The target is an N-acetyltransferase from Halobacillus: MELKVQQIKPEQTYNLRHIILRPHQSFKACQYETDHDDNAFHIGAFHNDELVSVGSIYLESHPEFNKCKQYRLRAMATVEAFRNKGAGRAVVDFAEKIIKHHDGELLWCKGRTTVEEYYKKLGFKPFGEVFDYPPIGPHLIMYKKIQK

The starting binder is a 126-residue nanobody: EVQLLESGGGLVQPGGSLRLSCAASGFYFKFLSMSWVRQAPGKGPEWVSGITAIEGKTYYADSVQGRFTISRDNSKNTLYLQMNSLRAEDTAVYYCARVLLIGRDLKNGGYEILSRGQGTLVTVSS

The predicted pose of the binder on its target:
Amino acid sequence: MELKVQQIKPEQTYNLRHIILRPHQSFKACQYETDHDDNAFHIGAFHNDELVSVGSIYLESHPEFNKCKQYRLRAMATVEAFRNKGAGRAVVDFAEKIIKHHDGELLWCKGRTTVEEYYKKLGFKPFGEVFDYPPIGPHLIMYKKIQK
Amino acid sequence: EVQLLESGGGLVQPGGSLRLSCAASGFYFKFLSMSWVRQAPGKGPEWVSGITAIEGKTYYADSVQGRFTISRDNSKNTLYLQMNSLRAEDTAVYYCARVLLIGRDLKNGGYEILSRGQGTLVTVSS
């Protein structure tokens, strides 16, 4: 299955964010204020001209990590038919290239515990304790060091 | 709220033409592939035609190829279906649908329907 991965505009992510991540919220709830920051980057994976997976990274430090240039991964959404077929991996890999180009050292996210194994396979490690995030459920911080 | 409002259906004689419209709101229309799906009385849904978001490529079921033309106007958030040379077997409720065009064989499930409107009835009768 061929995937084309590229940087996209934030507006291109909003449909999948709404459909997959926030189907019961307004479309505006899928639009983050930081989406248009110069240090925000949005990535899409395409199959046959269809956008099937998205993810966004933001220059944002987590207070519990050592001082280093860090990016937060948010709004990861992959269409169900393309899950476990490399689309999410392709998005994360592209994000790491962007981060490396900008001298970033660490990529982190808040992830649901139900997908912990998925992020571990992508090279993320858990940090700290599981915490509740109602109404979605238990979450944890995951991180990945960016190779020089 | 996502809304898809189909219009333009009606009664037409065999060989006639109709143009269906679908007004879309509540999402970024231009960044999502769209399709027409129809359902004849007592039958399952049938994918009719699709158009991609990025390059506007068009696809048709064999049963309508050469007779139907799908198009979109992203400035008006509107999807269209021009139906020519209509036949009795084209009688159905026609639905505007948000879709992913995910396979090469669209007749055998190469698409996924994300949502659809309430439909507009097309009746082809002499």

The site combines a helical stretch of the target, from Glu11 to Ile20, with hydrophobic Phe27, Val79 and Phe82 and a polar, acidic edge formed by Asn48, Asp49 and Glu50. At the start, the nanobody's CDR1 lays aromatic rings against target Glu11, Gln12, Tyr14 and Phe27. CDR2 sits by target Phe46 and Asp49, while CDR3 reaches Ile19, Glu50, Val79 and Phe82.

All structures and binding effects here are computed, not measured. Numbering runs sequentially along each chain and follows no antibody scheme. Each candidate is made from the template, meaning the best design so far.

The first candidate carries I54N and D105L. Binder Ile54, in CDR2, rests against target Phe46 and Asp49, while Asp105 in CDR3 has no steady partner. The result is a predicted gain, and both substitutions enter the template. Asn54 hydrogen-bonds to target Asp49, and an amide plausibly suits that carboxylate better than a hydrocarbon does, although its effect cannot be separated from that of Leu105. Elsewhere, binder Leu32 picks up target Asn15, and Leu100 largely takes over from Arg98 against target Ile19.

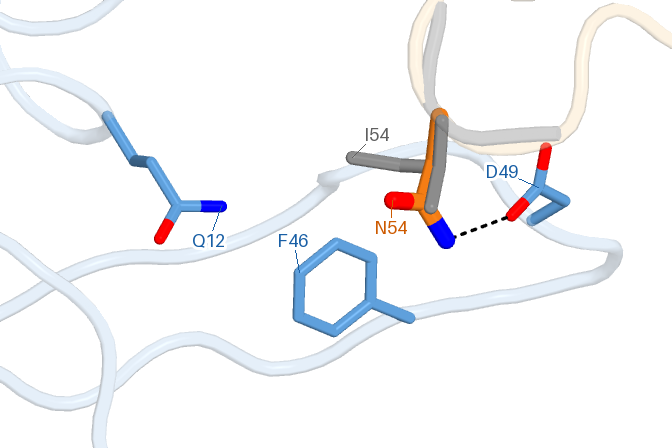
I54N beside target Gln12, Phe46 and Asp49, with the old side chain gray, the new one orange and target residues blue. These views use one predicted model apiece and draw its polar contacts as dashes; only those that persist from model to model count as bonds in the text.

Next come E55K, I102T and G103I. Binder Glu55 has a backbone hydrogen bond with target Asp49 despite their like charges, Ile102 lies against target Glu50 with a backbone bond too, and Gly103 makes no lasting contact. Predicted binding is weaker. Thr102 keeps the backbone bond, but neither Lys55 nor Ile103 engages the target, and binder Thr52 and Asn54 lose their bonds to Asp49. A charge reversal that looks attractive on paper yields no salt bridge, and the disturbed CDR2 network may account for the loss.

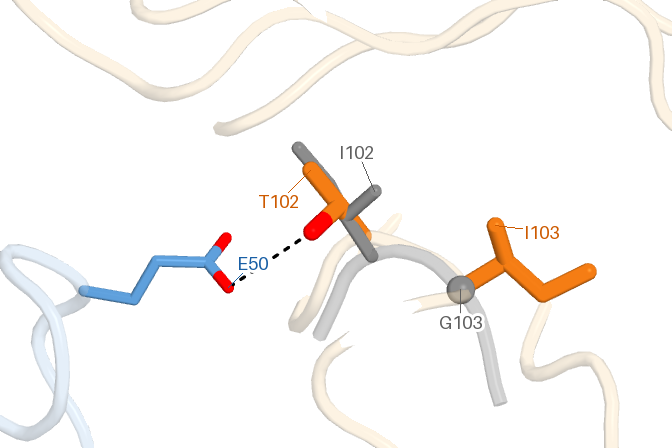
I102T and G103I near target Glu50.

Another candidate pairs N54T with R98L. Binder Asn54 bonds to target Asp49, and Arg98 in CDR3 only grazes target Ile19. This brings a large predicted loss, with no reliable placement of the nanobody. Threonine may be too short to reproduce the amide's bond, or the arginine may help support CDR3.

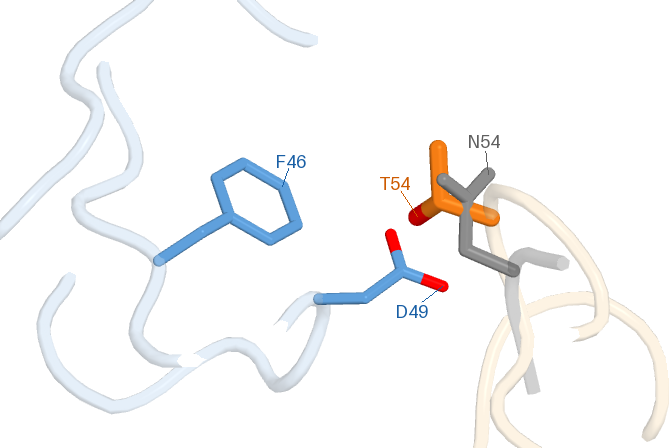
N54T with target Phe46 and Asp49.

I102T and G103I are then combined with E112Y. Of these CDR3 positions, only Ile102 has a steady partner, target Glu50. The set is computed to be strongly unfavorable. Thr102 now touches target Phe82, the other new residues find no partner, and binder Thr52, Asn54 and Glu55 all lose their hydrogen bonds to target Asp49. Changes in CDR3 apparently can shift the nanobody enough to disrupt CDR2.

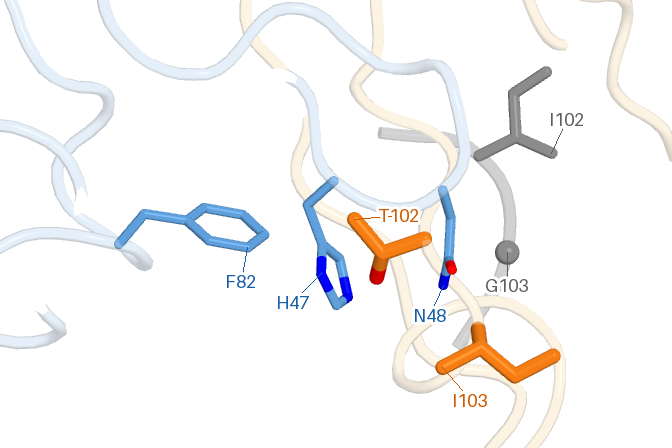
I102T and G103I near target His47, Asn48 and Phe82, with the old binder laid onto the new pose.

The following candidate makes L101G and E112Y. Binder Leu101 nestles among target Glu50, Val79 and Phe82, whereas Glu112 has no regular contact. Predicted binding is much weaker, and the complex has no dependable arrangement. Removing a hydrophobic side chain and loosening the backbone could be costly with the rest of this loop as it stands, but there are no contacts to confirm that.

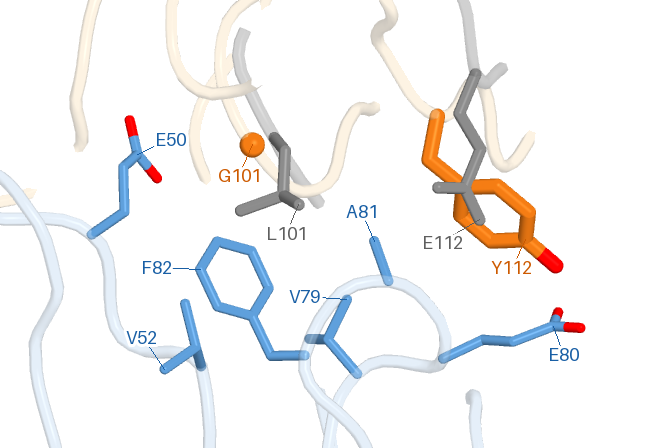
L101G and E112Y, with target residues including Glu50, Val79 and Phe82.

F31Y comes with L105D, which restores the starting aspartate. Binder Phe31 in CDR1 lies against target Glu11 and Gln12, and Leu105 has no stable contact. The pair is predicted to be severely damaging, and the binding geometry becomes uncertain. The added hydroxyl may fit poorly against the helix, or Leu105 may matter indirectly.

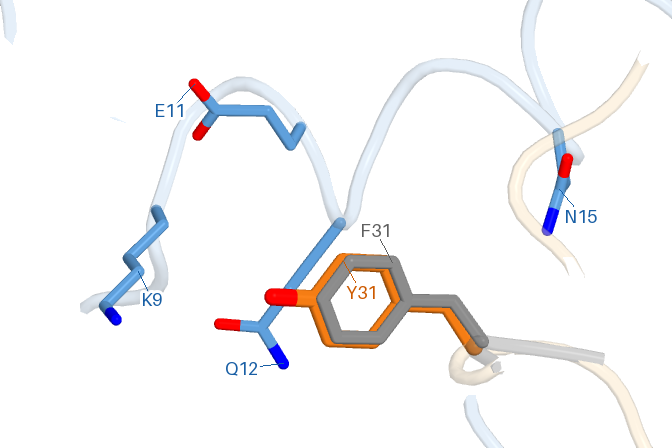
F31Y among target Lys9, Glu11, Gln12 and Asn15.

L101F and I102R enlarge adjacent CDR3 residues. Both originals touch target Glu50, and Leu101 also reaches target Val79 and Phe82. A large predicted loss follows. Arginine could in principle pair with Glu50, but no trustworthy complex emerges to show it. Crowding at this part of the loop is one possible explanation.

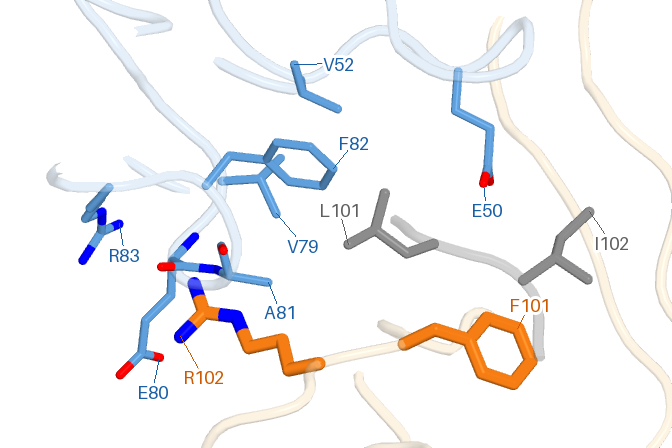
L101F and I102R laid onto the template's pose, near target Glu50, Val79 and Phe82.

In CDR1, F27T and Y28S exchange rings for small polar groups. Binder Phe27 lightly touches target Asn15 and the target's own Phe27. Binder Tyr28 covers target Glu11, Tyr14 and Phe27 and has a backbone hydrogen bond with Asn15. Predicted binding falls sharply, and the nanobody cannot be placed with confidence. The likely cost is aromatic surface that threonine and serine cannot replace.

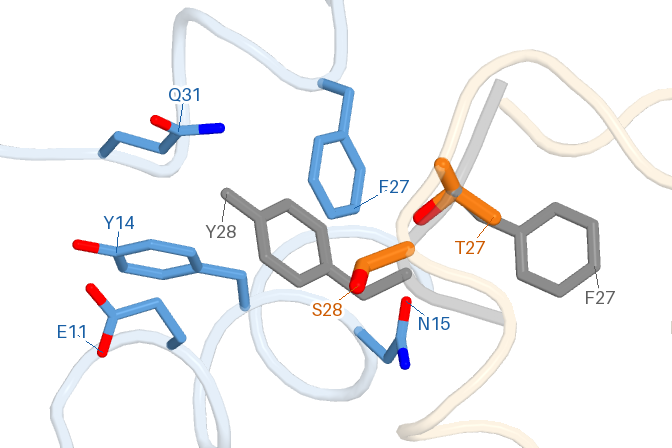
F27T and Y28S laid onto the template's pose, near target Glu11, Tyr14, Asn15 and Phe27.

The next set is L32H, L100E and L105I. Binder Leu32 meets target Asn15, Leu100 contacts target Ile19 and Val79, and Leu105 has no steady partner. These substitutions are computed to be highly unfavorable, leaving no well-defined complex. Glu100 is the natural suspect because it would put a charge against hydrophobic side chains, though it is not tested alone.

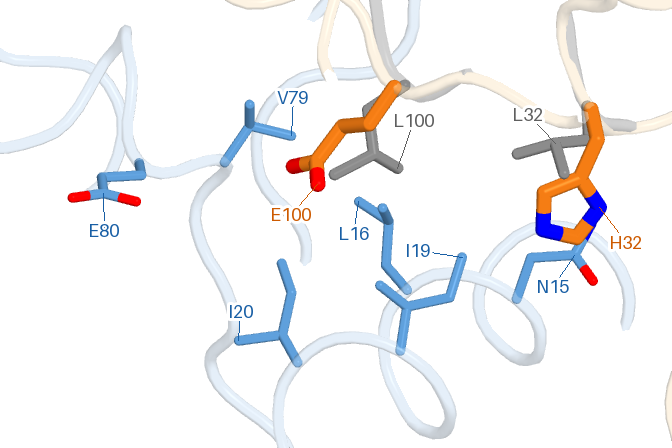
L100E and L32H laid onto the template's pose, near target Asn15, Leu16, Ile19, Ile20 and Val79.

G103I, G110L and E112Y all alter CDR3 residues that lack consistent target contacts. They are predicted to be tolerated, with essentially no change, so the template stays as it is. Ile103 brushes target Asn48 and Glu50, while Leu110 and Tyr112 remain unengaged. This tolerance suggests that I102T was a liability in the earlier candidates containing G103I.

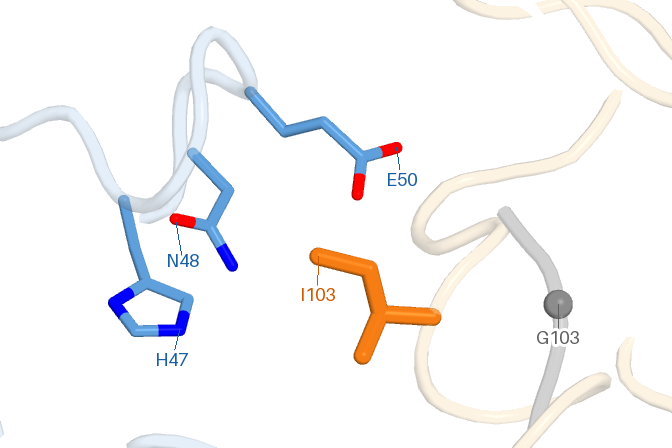
G103I beside target His47, Asn48 and Glu50.

R98F and L114W introduce aromatics at either end of CDR3. Binder Leu114 leans on target Ile19, which Arg98 just reaches. The outcome is a heavy predicted loss, without a credible bound arrangement. There may be too little room around Ile19 for such large rings, or the loop may need its arginine.

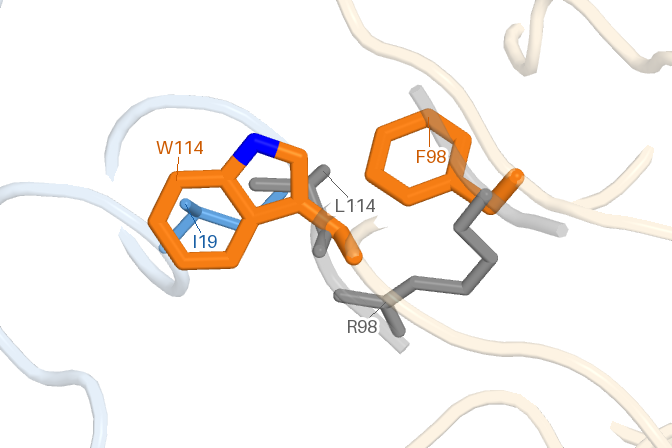
L114W and R98F around target Ile19.

Back in CDR1, a candidate makes Y28G and L32S. Binder Tyr28 lies across target Glu11, Tyr14 and Phe27, and Leu32 sits against target Asn15. Predicted binding is weaker. Gly28 retains the backbone bond to Asn15, and binder Ser32 and Arg98 add hydrogen bonds to that same residue. Arg98 also settles against target Ile19, and binder Arg104 against target Ala81. These additions apparently do not repay the lost tyrosine and leucine packing.

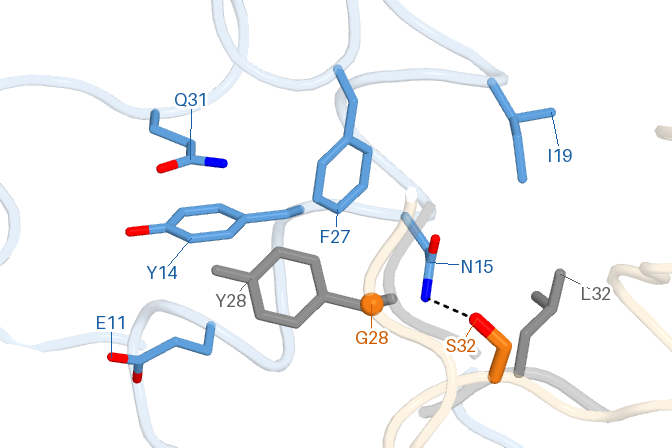
Y28G and L32S with target Glu11, Tyr14, Asn15, Ile19 and Phe27.

N54P and R98Y replace the binder's amide at target Asp49 and its glancing arginine contact with target Ile19. The combination is predicted to be very damaging, and no convincing pose results. Proline cannot donate a hydrogen bond and constrains the backbone, which could upset CDR2. Losing Arg98 is also a plausible cause, since leucine, phenylalanine and tyrosine there have each accompanied a large loss.

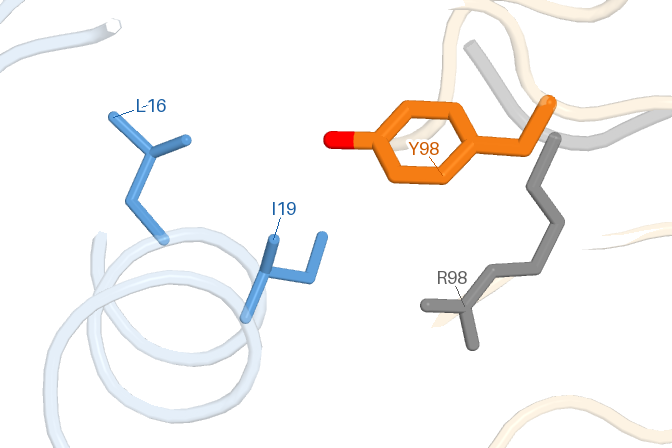
R98Y laid onto the template's pose, beside target Leu16 and Ile19.

L101G and E112Y now return with L114A. In the template, Leu101 touches target Glu50, Val79 and Phe82, Glu112 has no steady partner, and Leu114 contacts target Ile19. This gives a large predicted gain, and all three substitutions join the template. Gly101 forms a backbone hydrogen bond with Glu50. Ala114 still meets Ile19, now joined by binder Leu32, Arg98 and, faintly, Tyr112. Binder Tyr59 bonds to the backbone of target Asn48, while Asn54 gives up its side-chain bond to target Asp49.

Only L114A separates this candidate from the strongly unfavorable L101G and E112Y pair, so it makes the difference in this background. Perhaps the smaller side chain lets the nanobody settle around Ile19, allowing the flexible glycine to reach Glu50. Whether L114A would help alone is untested.

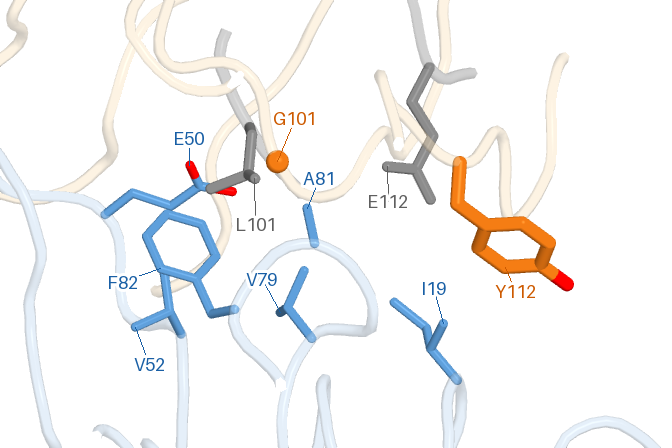
L101G and E112Y, with target residues including Ile19, Glu50, Val79 and Phe82.

On this template, S33N and K57N change a CDR1 serine that skims target Glu50 and a CDR2 lysine that rests against target Asp49. Predicted binding is far weaker. Asn33 gains a hydrogen bond to Glu50, but Asn57 disengages, and binder Thr52 and Glu55 lose their bonds to Asp49. The lysine's positive charge may help hold CDR2 at this acidic edge, or the larger Asn33 may displace that loop.

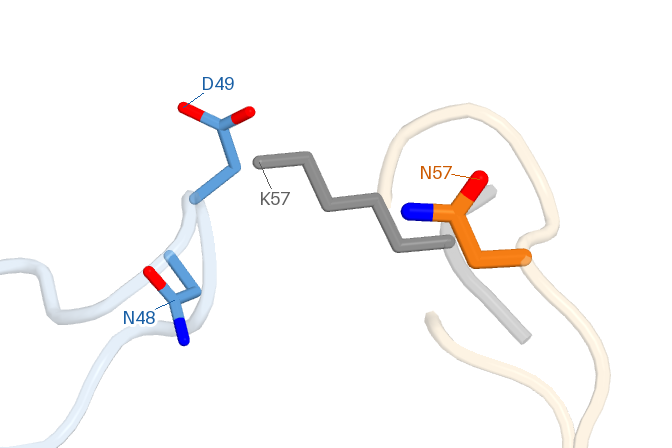
K57N beside target Asn48 and Asp49.

Another candidate combines F31I, S33H and T52K. Binder Phe31 contacts target Glu11 and Gln12, Ser33 lightly meets target Glu50, and Thr52 sits against both Asp49 and Glu50, hydrogen-bonding to the former. The set is computed to be strongly unfavorable, and its placement is unresolved. Despite the acidic surroundings, lysine and histidine may be too bulky here, and isoleucine lacks the flat face of Phe31.

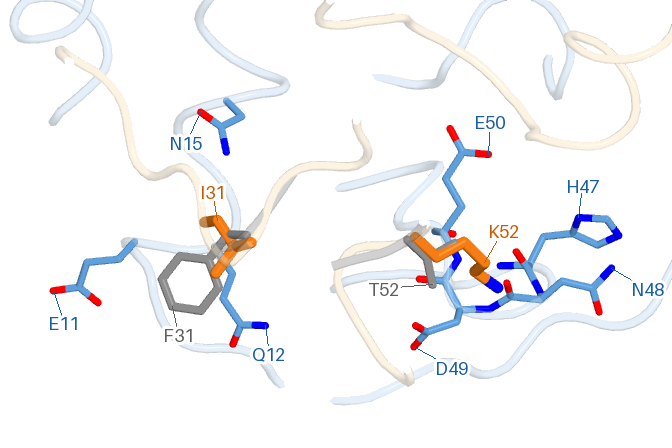
T52K and F31I laid onto the template's pose, near target Glu11, Gln12, Asp49 and Glu50.

The best design overall carries I54N, L101G, D105L, E112Y and L114A, with a confidently modelled interface and much stronger predicted binding than the start: EVQLLESGGGLVQPGGSLRLSCAASGFYFKFLSMSWVRQAPGKGPEWVSGITANEGKTYYADSVQGRFTISRDNSKNTLYLQMNSLRAEDTAVYYCARVLGIGRLLKNGGYYIASRGQGTLVTVSS

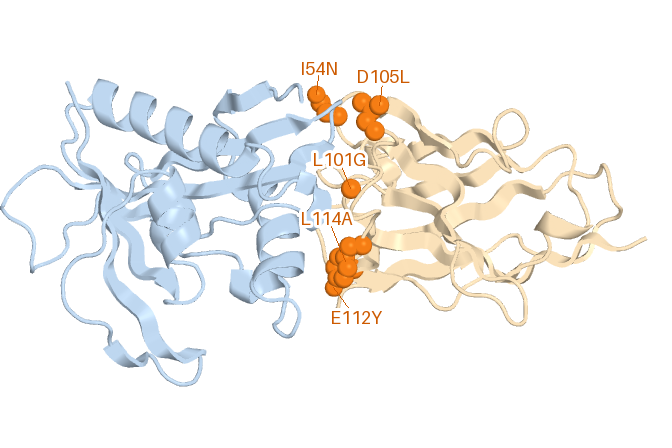
The final complex, with the target pale blue, the binder pale orange and side chains that differ from the start shown as orange spheres.

For this target, the predictions favor aromatic CDR1 residues along the helix: binder Tyr28 against target Glu11, Tyr14 and Phe27, and binder Phe31 against Glu11 and Gln12. They also favor a hydrophobic Leu100 in the patch formed by target Leu16, Ile19, Ile20 and Val79. Binder Leu32, Arg98 and a small Ala114 complete the packing around Ile19.

At the target's acidic edge, well-placed hydrogen bonds appear more useful than added positive charge. Binder Thr52, Asn54, Glu55 and Lys57 surround target Asp49, Tyr59 reaches target Asn48, and Gly101 and Ile102 make backbone bonds with target Glu50. Glycine at 101 is favored only in the candidate that also has Ala114.

Since the substitutions come in groups, the warnings about individual positions are inferences. The predictions argue against stripping the CDR1 rings, putting a charge at binder position 100, replacing Arg98 or Ile102, adding bulk at 52 or 114, and gaining a new hydrogen bond at the expense of the network around target Asp49.